# Designing a nanobody against a ThiF family adenylyltransferase

The target is a ThiF family adenylyltransferase, or possibly one domain of it.

Target sequence: MESYIQGHKVAINALDFSTDIPLVFDRICQKHNIMVLHPYNLGWGGLVTVIAPDSLSLDSLIKPNEEFNEIKIVKYFSNYLKFWGHPQKWIDEILEEYCNEKEKLSPPQLSVGSWIVAGMCTHLLFKIATKREIKKFPEFYFSSINTD

Starting nanobody, numbered sequentially along the chain: QVQLVESGGGLVQTGGSLRLSCAASGRTSSIYATGWFRQAPGKEREFVSSIFTYNDNTFYANSVKGRFTISRDNAKNTVYLQMNSLKAEDTAVYYCAAMAGLTFDIDNEDEYDYWGQGTQVTVSS

Modelled complex:
């Protein structure tokens, strides 16, 4: 886990969100004017969001009396896509399987999803380094050959 | 906590206009979205419109799109619903609601944590 990256412009947080640690890392980065890329390997697709110093943070997804976990993040994005007419039924099916199993199970980690998010992060690093406009949380980037 | 007070309801003729207001007080910094729901007699409460606090993005049910406009006045902590071209089917109690956690499940009333007491809108011919 990256605990502190002073003097850098960008960090990548690919940690499991089974505990509170990723939120603390993001908060520290925001305080130090560091952008954080959050890749999510969804198996047949990939999703990346950016926590910027001036953006909302992932704790905005937590209601009073709720614990944070990565399922809430993926549910948020799935509902966003569904609302704008881009439902991803295969993501909903993965979420149902994950919710029905024991805790500590992550969403499926296919090599397809890993290559997709690696490419997206590389492209985002280029855009940040060249000061181009990027989407920030609560917006995100999503890519998959699956379309429905 | 957060308190929401609706105002601006009343009786209006078909084709007319009405503007509802929702004033928020308390810990308003914890609100990520404010929306409107309505309930006609004998029907379930249904989503009408919402607006995100962080970027003012707006959302509408298909039944009101193009006729209703939601807006926000940051300085007054107030959200407005401008209702134009009103129809008899718009007759309902209109509720203001607010989210304490960001979610894009915006038409699910269970995701709204604070509710006003409602204001009656009656559209007559």
């Amino acid at each position: 886990m990256e605990s502190y990256i002073q003097g850098h412009k960008v960090a990548i947080n690919a940690l499991d969100f089974s505990t509170d640690i990723p939120l603390v890392f993001d908060r520290i980065c925001q305080k130090h004017n560091i952008m954080v890329l959050h890749p999510y390997n969804l198996g047949w697709g990939g999703l990346v969001t950016v926590i910027a110093p001036d953006s909302l943070s992932l704790d905005s997804l937590i209601k009073p009396n709720e614990e944070f976990n990565e399922i809430k993040i993926v549910k948020y994005f799935s509902n966003y896509l569904k609302f704008w007419g881009h439902p991803q039924k295969w993501i909903d099916e993965i979420l149902e399987e994950y919710c029905n199993e024991k805790e500590k199970l992550s969403p499926p980690q296919l090599s397809v999803g890993s290559w997709i998010v690696a490419g997206m992060c590389t492209h985002l690093l280029f855009k940040i380094a060249t000061k181009r406009e990027i989407k920030k949380f609560p917006e995100f980037y999503f890519s998959s050959i699956n379309t429905d | 906590q957060v308190q929401l007070v609706e105002s601006g309801g009343g009786l209006v003729q078909t084709g007319g206009s009405l503007r509802l207001s929702c004033a928020a007080s308390g810990r308003t910094s914890s609100i990520y979205a404010t929306g409107w729901f309505r309930q006609a007699p004998g029907k379930e409460r249904e989503f009408v419109s919402s607006i995100f606090t962080y970027n003012d993005n707006t959302f509408y049910a298909n039944s009101v799109k193009g006729r209703f406009t939601i807006s926000r006045d940051n300085a007054k902590n107030t959200v407005y619903l401008q209702m134009n071209s009103l129809k008899a089917e718009d007759t309902a109690v209109y509720y203001c609601a607010a989210m304490a956690g960001l979610t894009f499940d915006i038409d699910n009333e269970d995701e709204y944590d604070y509710w006003g007491q409602g204001t009656q809108v009656t559209v007559s011919s």

Every structure and outcome here is a computed prediction, and none has been measured.

## Trial 1

Q: What does G101→A, in the binder's CDR3, do to the starting design?

A: It is expected to help. G101 only grazes target S60, I62 and K63, whereas A101 rests against I62 and K63. The added methyl group probably fills a small space and may steady the loop, since alanine is less flexible than glycine. The design improves even though binder E111 loses its hydrogen bond and salt bridge to target K63. This version becomes the current lead.

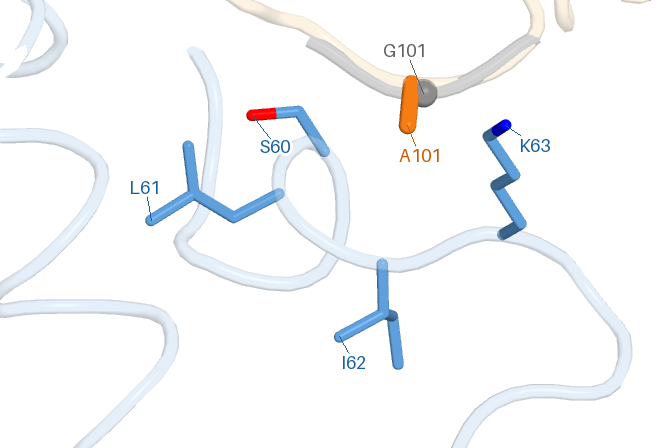
Binder G101→A beside target S60, L61, I62 and K63, with the old side chain in gray, the new one in orange and target residues in blue. The close-ups each come from a single predicted structure, whose polar contacts are dashed; a bond that most other predictions lack is treated as absent in the text.

## Trial 2

Q: How does the current lead fare with Y32→P in CDR1, Y54→D in CDR2 and L102→Y in CDR3?

A: It is predicted to bind far worse. In the current lead, Y32 touches target L56 and S60, and Y54 lies against L56 and P138. Binder L102 meets target S60, Y76 and P138, and its backbone hydrogen-bonds to that of S60. The variant cannot be placed reliably on the target, so its contacts are unknown. Proline restricts the backbone, aspartate brings charge to a nonpolar patch and tyrosine needs more room than leucine. Any of these could be responsible, and all three are dropped.

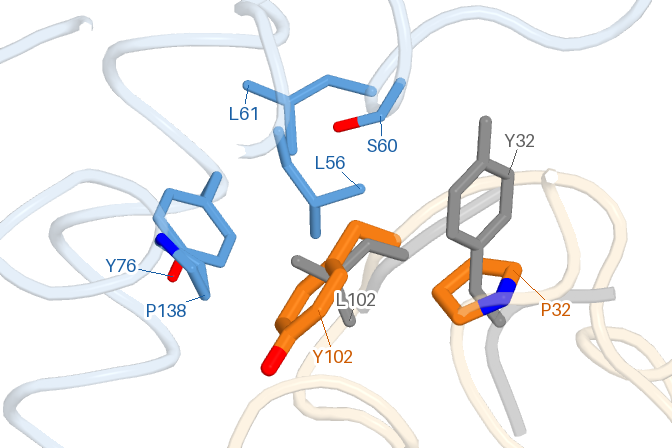
Binder L102→Y and Y32→P, with target L56, S60, L61, Y76 and P138.

## Trial 3

Q: What happens with A101→F in the binder's CDR3?

A: Computed binding goes down. F101 keeps alanine's contacts with target I62 and K63 and also reaches L61, so touching more residues is no guarantee of a better design. With alanine ahead of both glycine and phenylalanine, the likely reading is that this spot has room for a small group but fits a ring awkwardly. A101 stays.

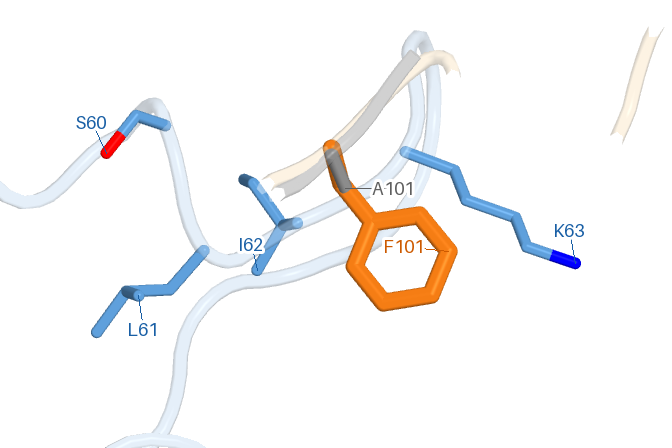
Binder A101→F, with target S60, L61, I62 and K63.

## Trial 4

Q: How does Y32→Q, in the binder's CDR1, compare with the current lead?

A: It is superior by the score. Y32 touches target L56 and S60, while Q32 keeps only S60. In CDR3, A100 picks up target K63 as A101 lets go of it, and D105 comes against target N79. A slimmer, flexible polar side chain may suit the serine and let CDR3 settle differently, though the contacts do not establish the cause. Q32 joins the current lead.

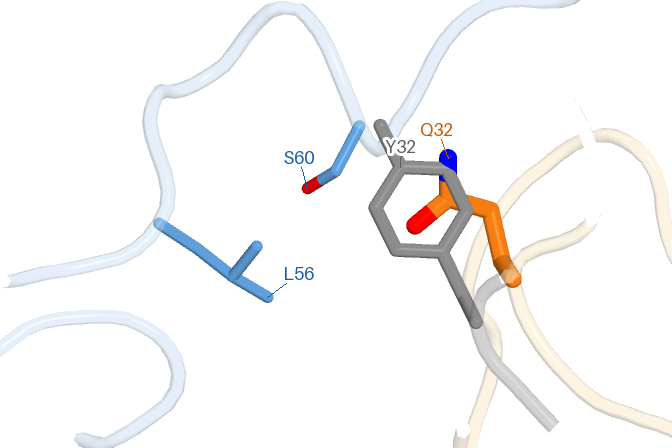
Binder Y32→Q, with target L56 and S60.

## Trial 5

Q: What is the combined effect of binder mutations Y54→H, F104→W and I106→M?

A: Together they are expected to hurt. H54 still meets target L56 and P138, and M106, like isoleucine, meets target F83. W104 retains phenylalanine's contacts with target Y76, Y80, F83 and W84, adding a touch on N79 and a hydrogen bond to Y76. Elsewhere, binder F59 loses target W84 and binder D105 loses target N79. Those losses, or the smaller and more polar ring at 54, might outweigh the new bond, but no single mutation can be blamed. None is kept.

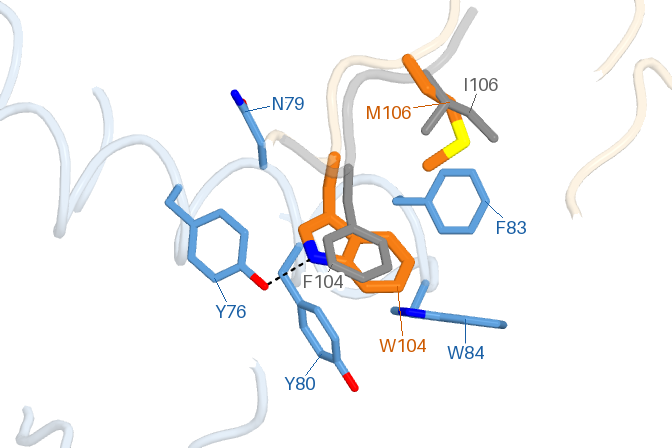
Binder F104→W and I106→M, with target Y76, N79, Y80, F83 and W84.

## Trial 6

Q: What follows from R27→D in CDR1, Y54→I in CDR2 and D113→N in CDR3?

A: The variant scores far below the current lead. Beforehand, binder R27 touches target P64, Y54 covers L56 and P138, and D113 forms a salt bridge with K63. Afterwards, the model finds no dependable way to seat the nanobody. The mutations reverse one charge, remove an aromatic ring and neutralize the lysine's partner, and this trial cannot separate their effects. The current lead stands.

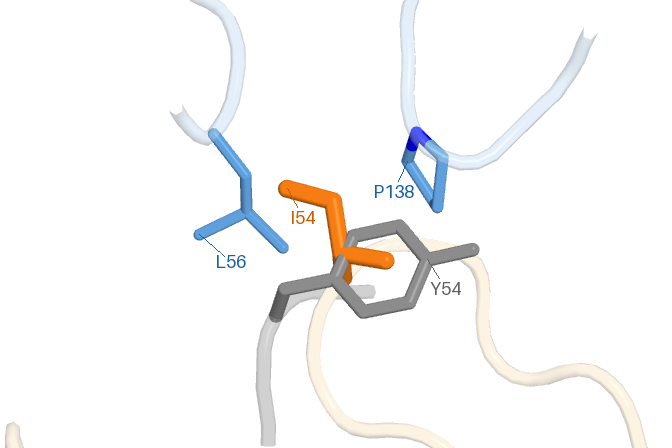
Binder Y54→I, with target L56 and P138.

## Trial 7

Q: What does N57→Q do in the binder's CDR2?

A: Predicted binding is about the same. N57 has no consistent contact with the target, and glutamine, one carbon longer, just brushes target W84. Meanwhile binder F59 loses W84 and binder D105 loses target N79. Position 57 seems to lie at the rim, where swapping one amide for another matters little. The mutation is not adopted here.

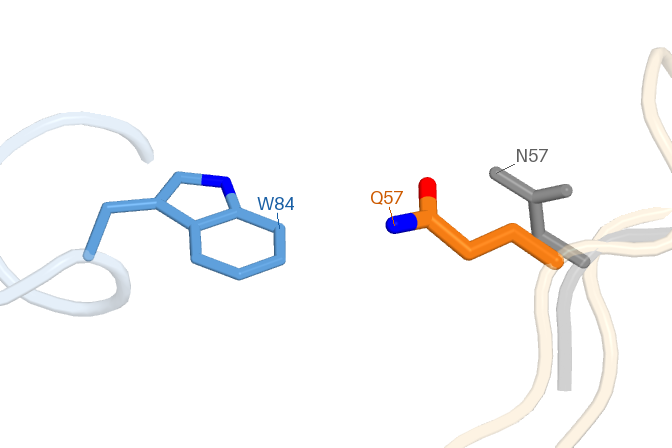
Binder N57→Q, with target W84.

## Trial 8

Q: How does the design respond to N108→D in CDR3?

A: It is inferior by the score. Neither side chain makes a lasting contact with the target. Binder D105 trades its packing against target N79 for a hydrogen bond to it, and binder A100 loses target K63. Another negative charge near the binder's D105 and D107 may disturb the loop, but the contacts give no clear explanation. N108 is retained.

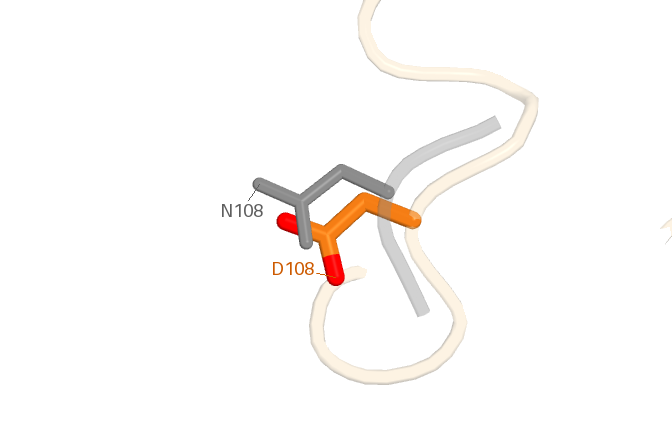
Binder N108→D, with no target residue close enough to be drawn.

## Trial 9

Q: What does the binder's Y54→I do on its own?

A: Computed binding falls sharply. Y54 lies against target L56 and P138, both in loops, and with I54 the complex has no trustworthy predicted arrangement. Isoleucine is hydrophobic too, so shape probably matters: a short, branched side chain cannot offer the flat face that an aromatic ring presents to proline. This mutation alone could account for the result of trial 6, which leaves the effects of R27→D and D113→N unresolved. Y54 stays.

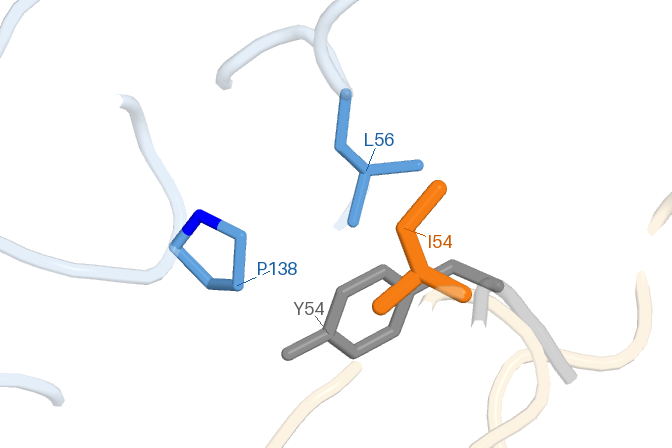
Binder Y54→I as a single mutation, with target L56 and P138.

## Trial 10

Q: What comes of combining N57→Q in CDR2 with D105→L and D107→E in CDR3?

A: This design is predicted to bind better. Q57 again skims target W84, L105 takes over aspartate's contact with target N79, and position 107 stays clear of the target with either acid. Leucine may sit more comfortably against the target helix because it has no charge to bury. N57→Q made little difference alone, which points toward the CDR3 mutations or the combination, but neither CDR3 mutation is tested separately. All three enter the current lead.

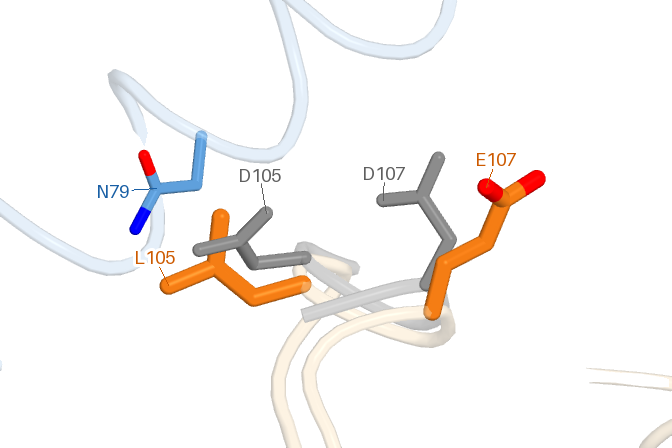
Binder D105→L and D107→E, with target N79.

## Trial 11

Q: What is the result of F59→N in the binder's CDR2?

A: It scores well below the current lead, a large drop. N59 still touches target F83, as F59 does, but binder F104 loses target W84. A small polar amide is probably a poor substitute for a ring beside this aromatic patch, and F59 may also help hold F104 in position. The phenylalanine is kept.

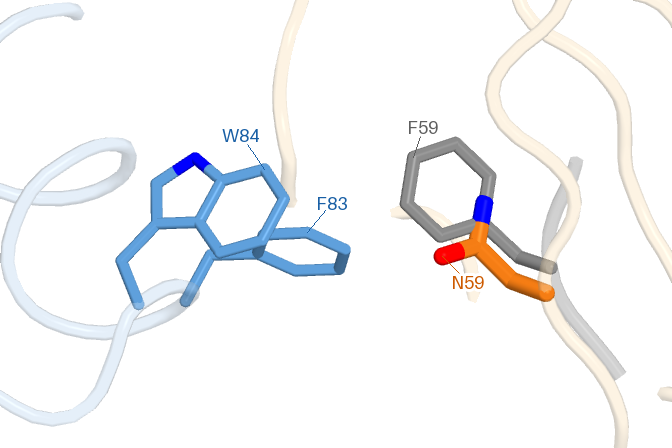
Binder F59→N, with target F83 and W84.

## Trial 12

Q: How does R27→V, in the binder's CDR1, affect the design?

A: The score is essentially unchanged. In the current lead R27 makes only glancing contact with target P64, and V27 makes none that persists. Neither the arginine's reach nor its positive charge appears to contribute much. The current lead carries on with R27.

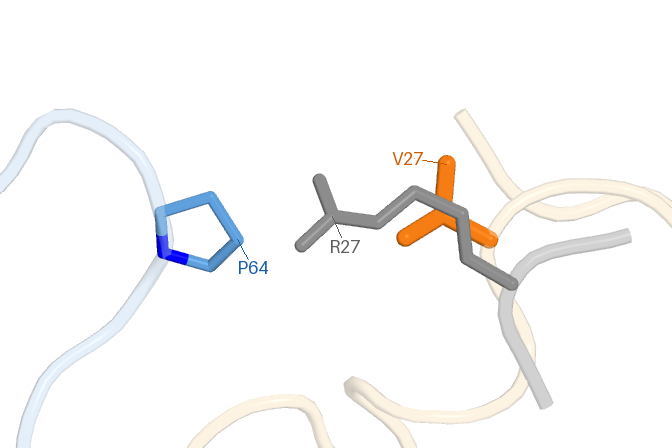
Binder R27→V, with target P64.

## Trial 13

Q: What happens when the binder takes Y54→S?

A: It is expected to hurt badly. S54 still touches target L56 but no longer reaches P138, and binder L102 loses P138 as well. Serine preserves a hydroxyl but not the ring. Taken with the isoleucine result, this suggests that the ring both covers the proline and supports the neighboring CDR3 contact. Y54 remains.

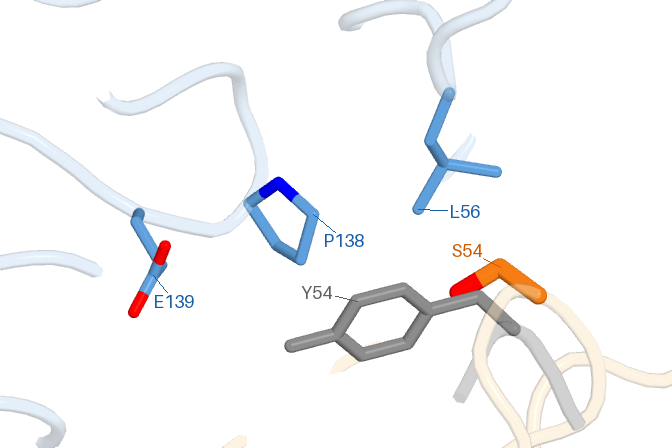
Binder Y54→S, with target L56, P138 and E139.

## Trial 14

Q: How do binder mutations Q32→Y, Q57→I and F59→M perform together?

A: The variant is predicted to bind worse. Y32 touches target S60 as glutamine does, I57 makes fuller contact with W84, and M59 stays against F83. Binder L102 gains packing against target S60, but binder F104 loses target W84, just as it does with F59→N. That repeat hints at a supporting role for the ring at 59. Reversing the helpful mutation at 32 may also cost something, and the effects cannot be separated. All three are discarded.

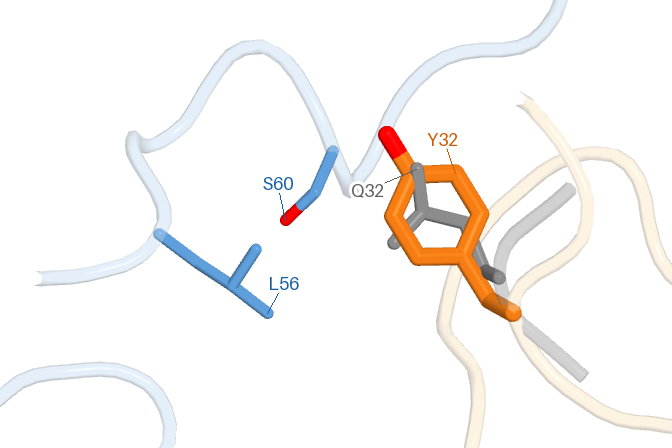
Binder Q32→Y, with target L56 and S60.

## Trial 15

Q: What does F104→W, in the binder's CDR3, do by itself?

A: It scores level with the current lead. Both rings nestle among target Y76, Y80, F83 and W84, and tryptophan adds a hydrogen bond to Y76 without a net gain. This helical patch seems to accept either aromatic. The loss in trial 5 therefore more likely involves Y54→H or I106→M, although the lead has changed since then. F104 is kept.

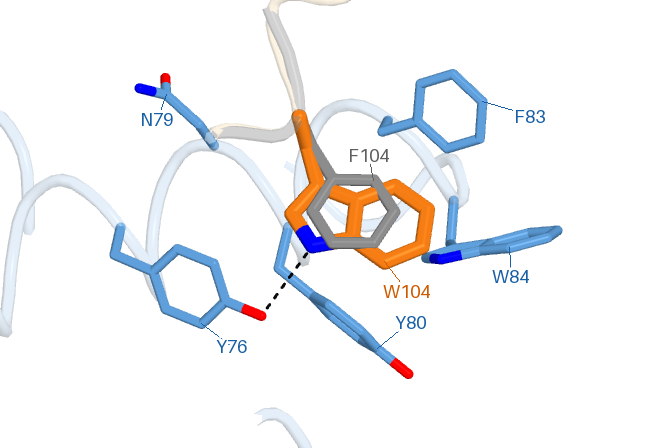
Binder F104→W, with target Y76, N79, Y80, F83 and W84.

## The final design

The best design overall comes from trial 10 and carries Y32→Q, N57→Q, G101→A, D105→L and D107→E. It is predicted to bind far better than the starting nanobody, and its interface is modelled with confidence.

Final sequence: QVQLVESGGGLVQTGGSLRLSCAASGRTSSIQATGWFRQAPGKEREFVSSIFTYNDQTFYANSVKGRFTISRDNAKNTVYLQMNSLKAEDTAVYYCAAMAALTFLIENEDEYDYWGQGTQVTVSS

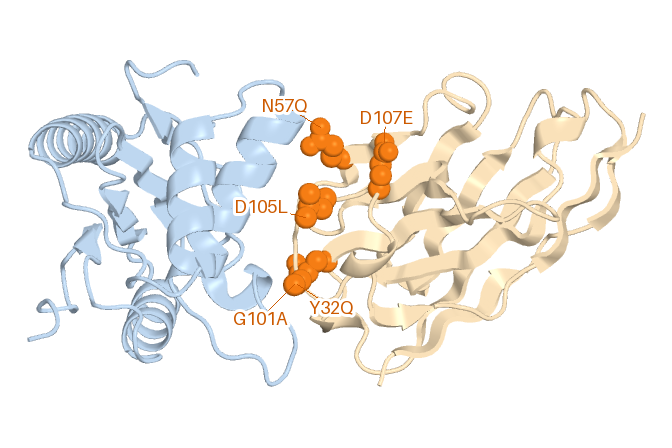
The final complex, with the target in pale blue, the binder in pale orange and side chains that differ from the start as orange spheres.

## What this target wants from a binder

The predictions favor aromatic rings at three binder positions: Y54 against target L56 and P138, F59 against F83, and phenylalanine or tryptophan at 104 among Y76, Y80, F83 and W84. They also favor a small alanine at 101 beside target I62, and glutamine over tyrosine at 32 beside S60.

Binder L102 completes the core, touching target Y76 and P138 and sharing a backbone hydrogen bond with S60. Binder L105 and I106 lie against target N79 and F83, and binder D113 pairs with target K63. None of these four positions is varied alone, so their nonpolar or acidic preferences are inferred. Positions 27 and 57 tolerate the single mutations tried.

The predictions argue against isoleucine or serine at 54, asparagine at 59, a bulky ring at 101 and aspartate at 108. An extra contact or hydrogen bond does not by itself improve computed binding, and preserving the fit of the aromatic rings appears to matter more.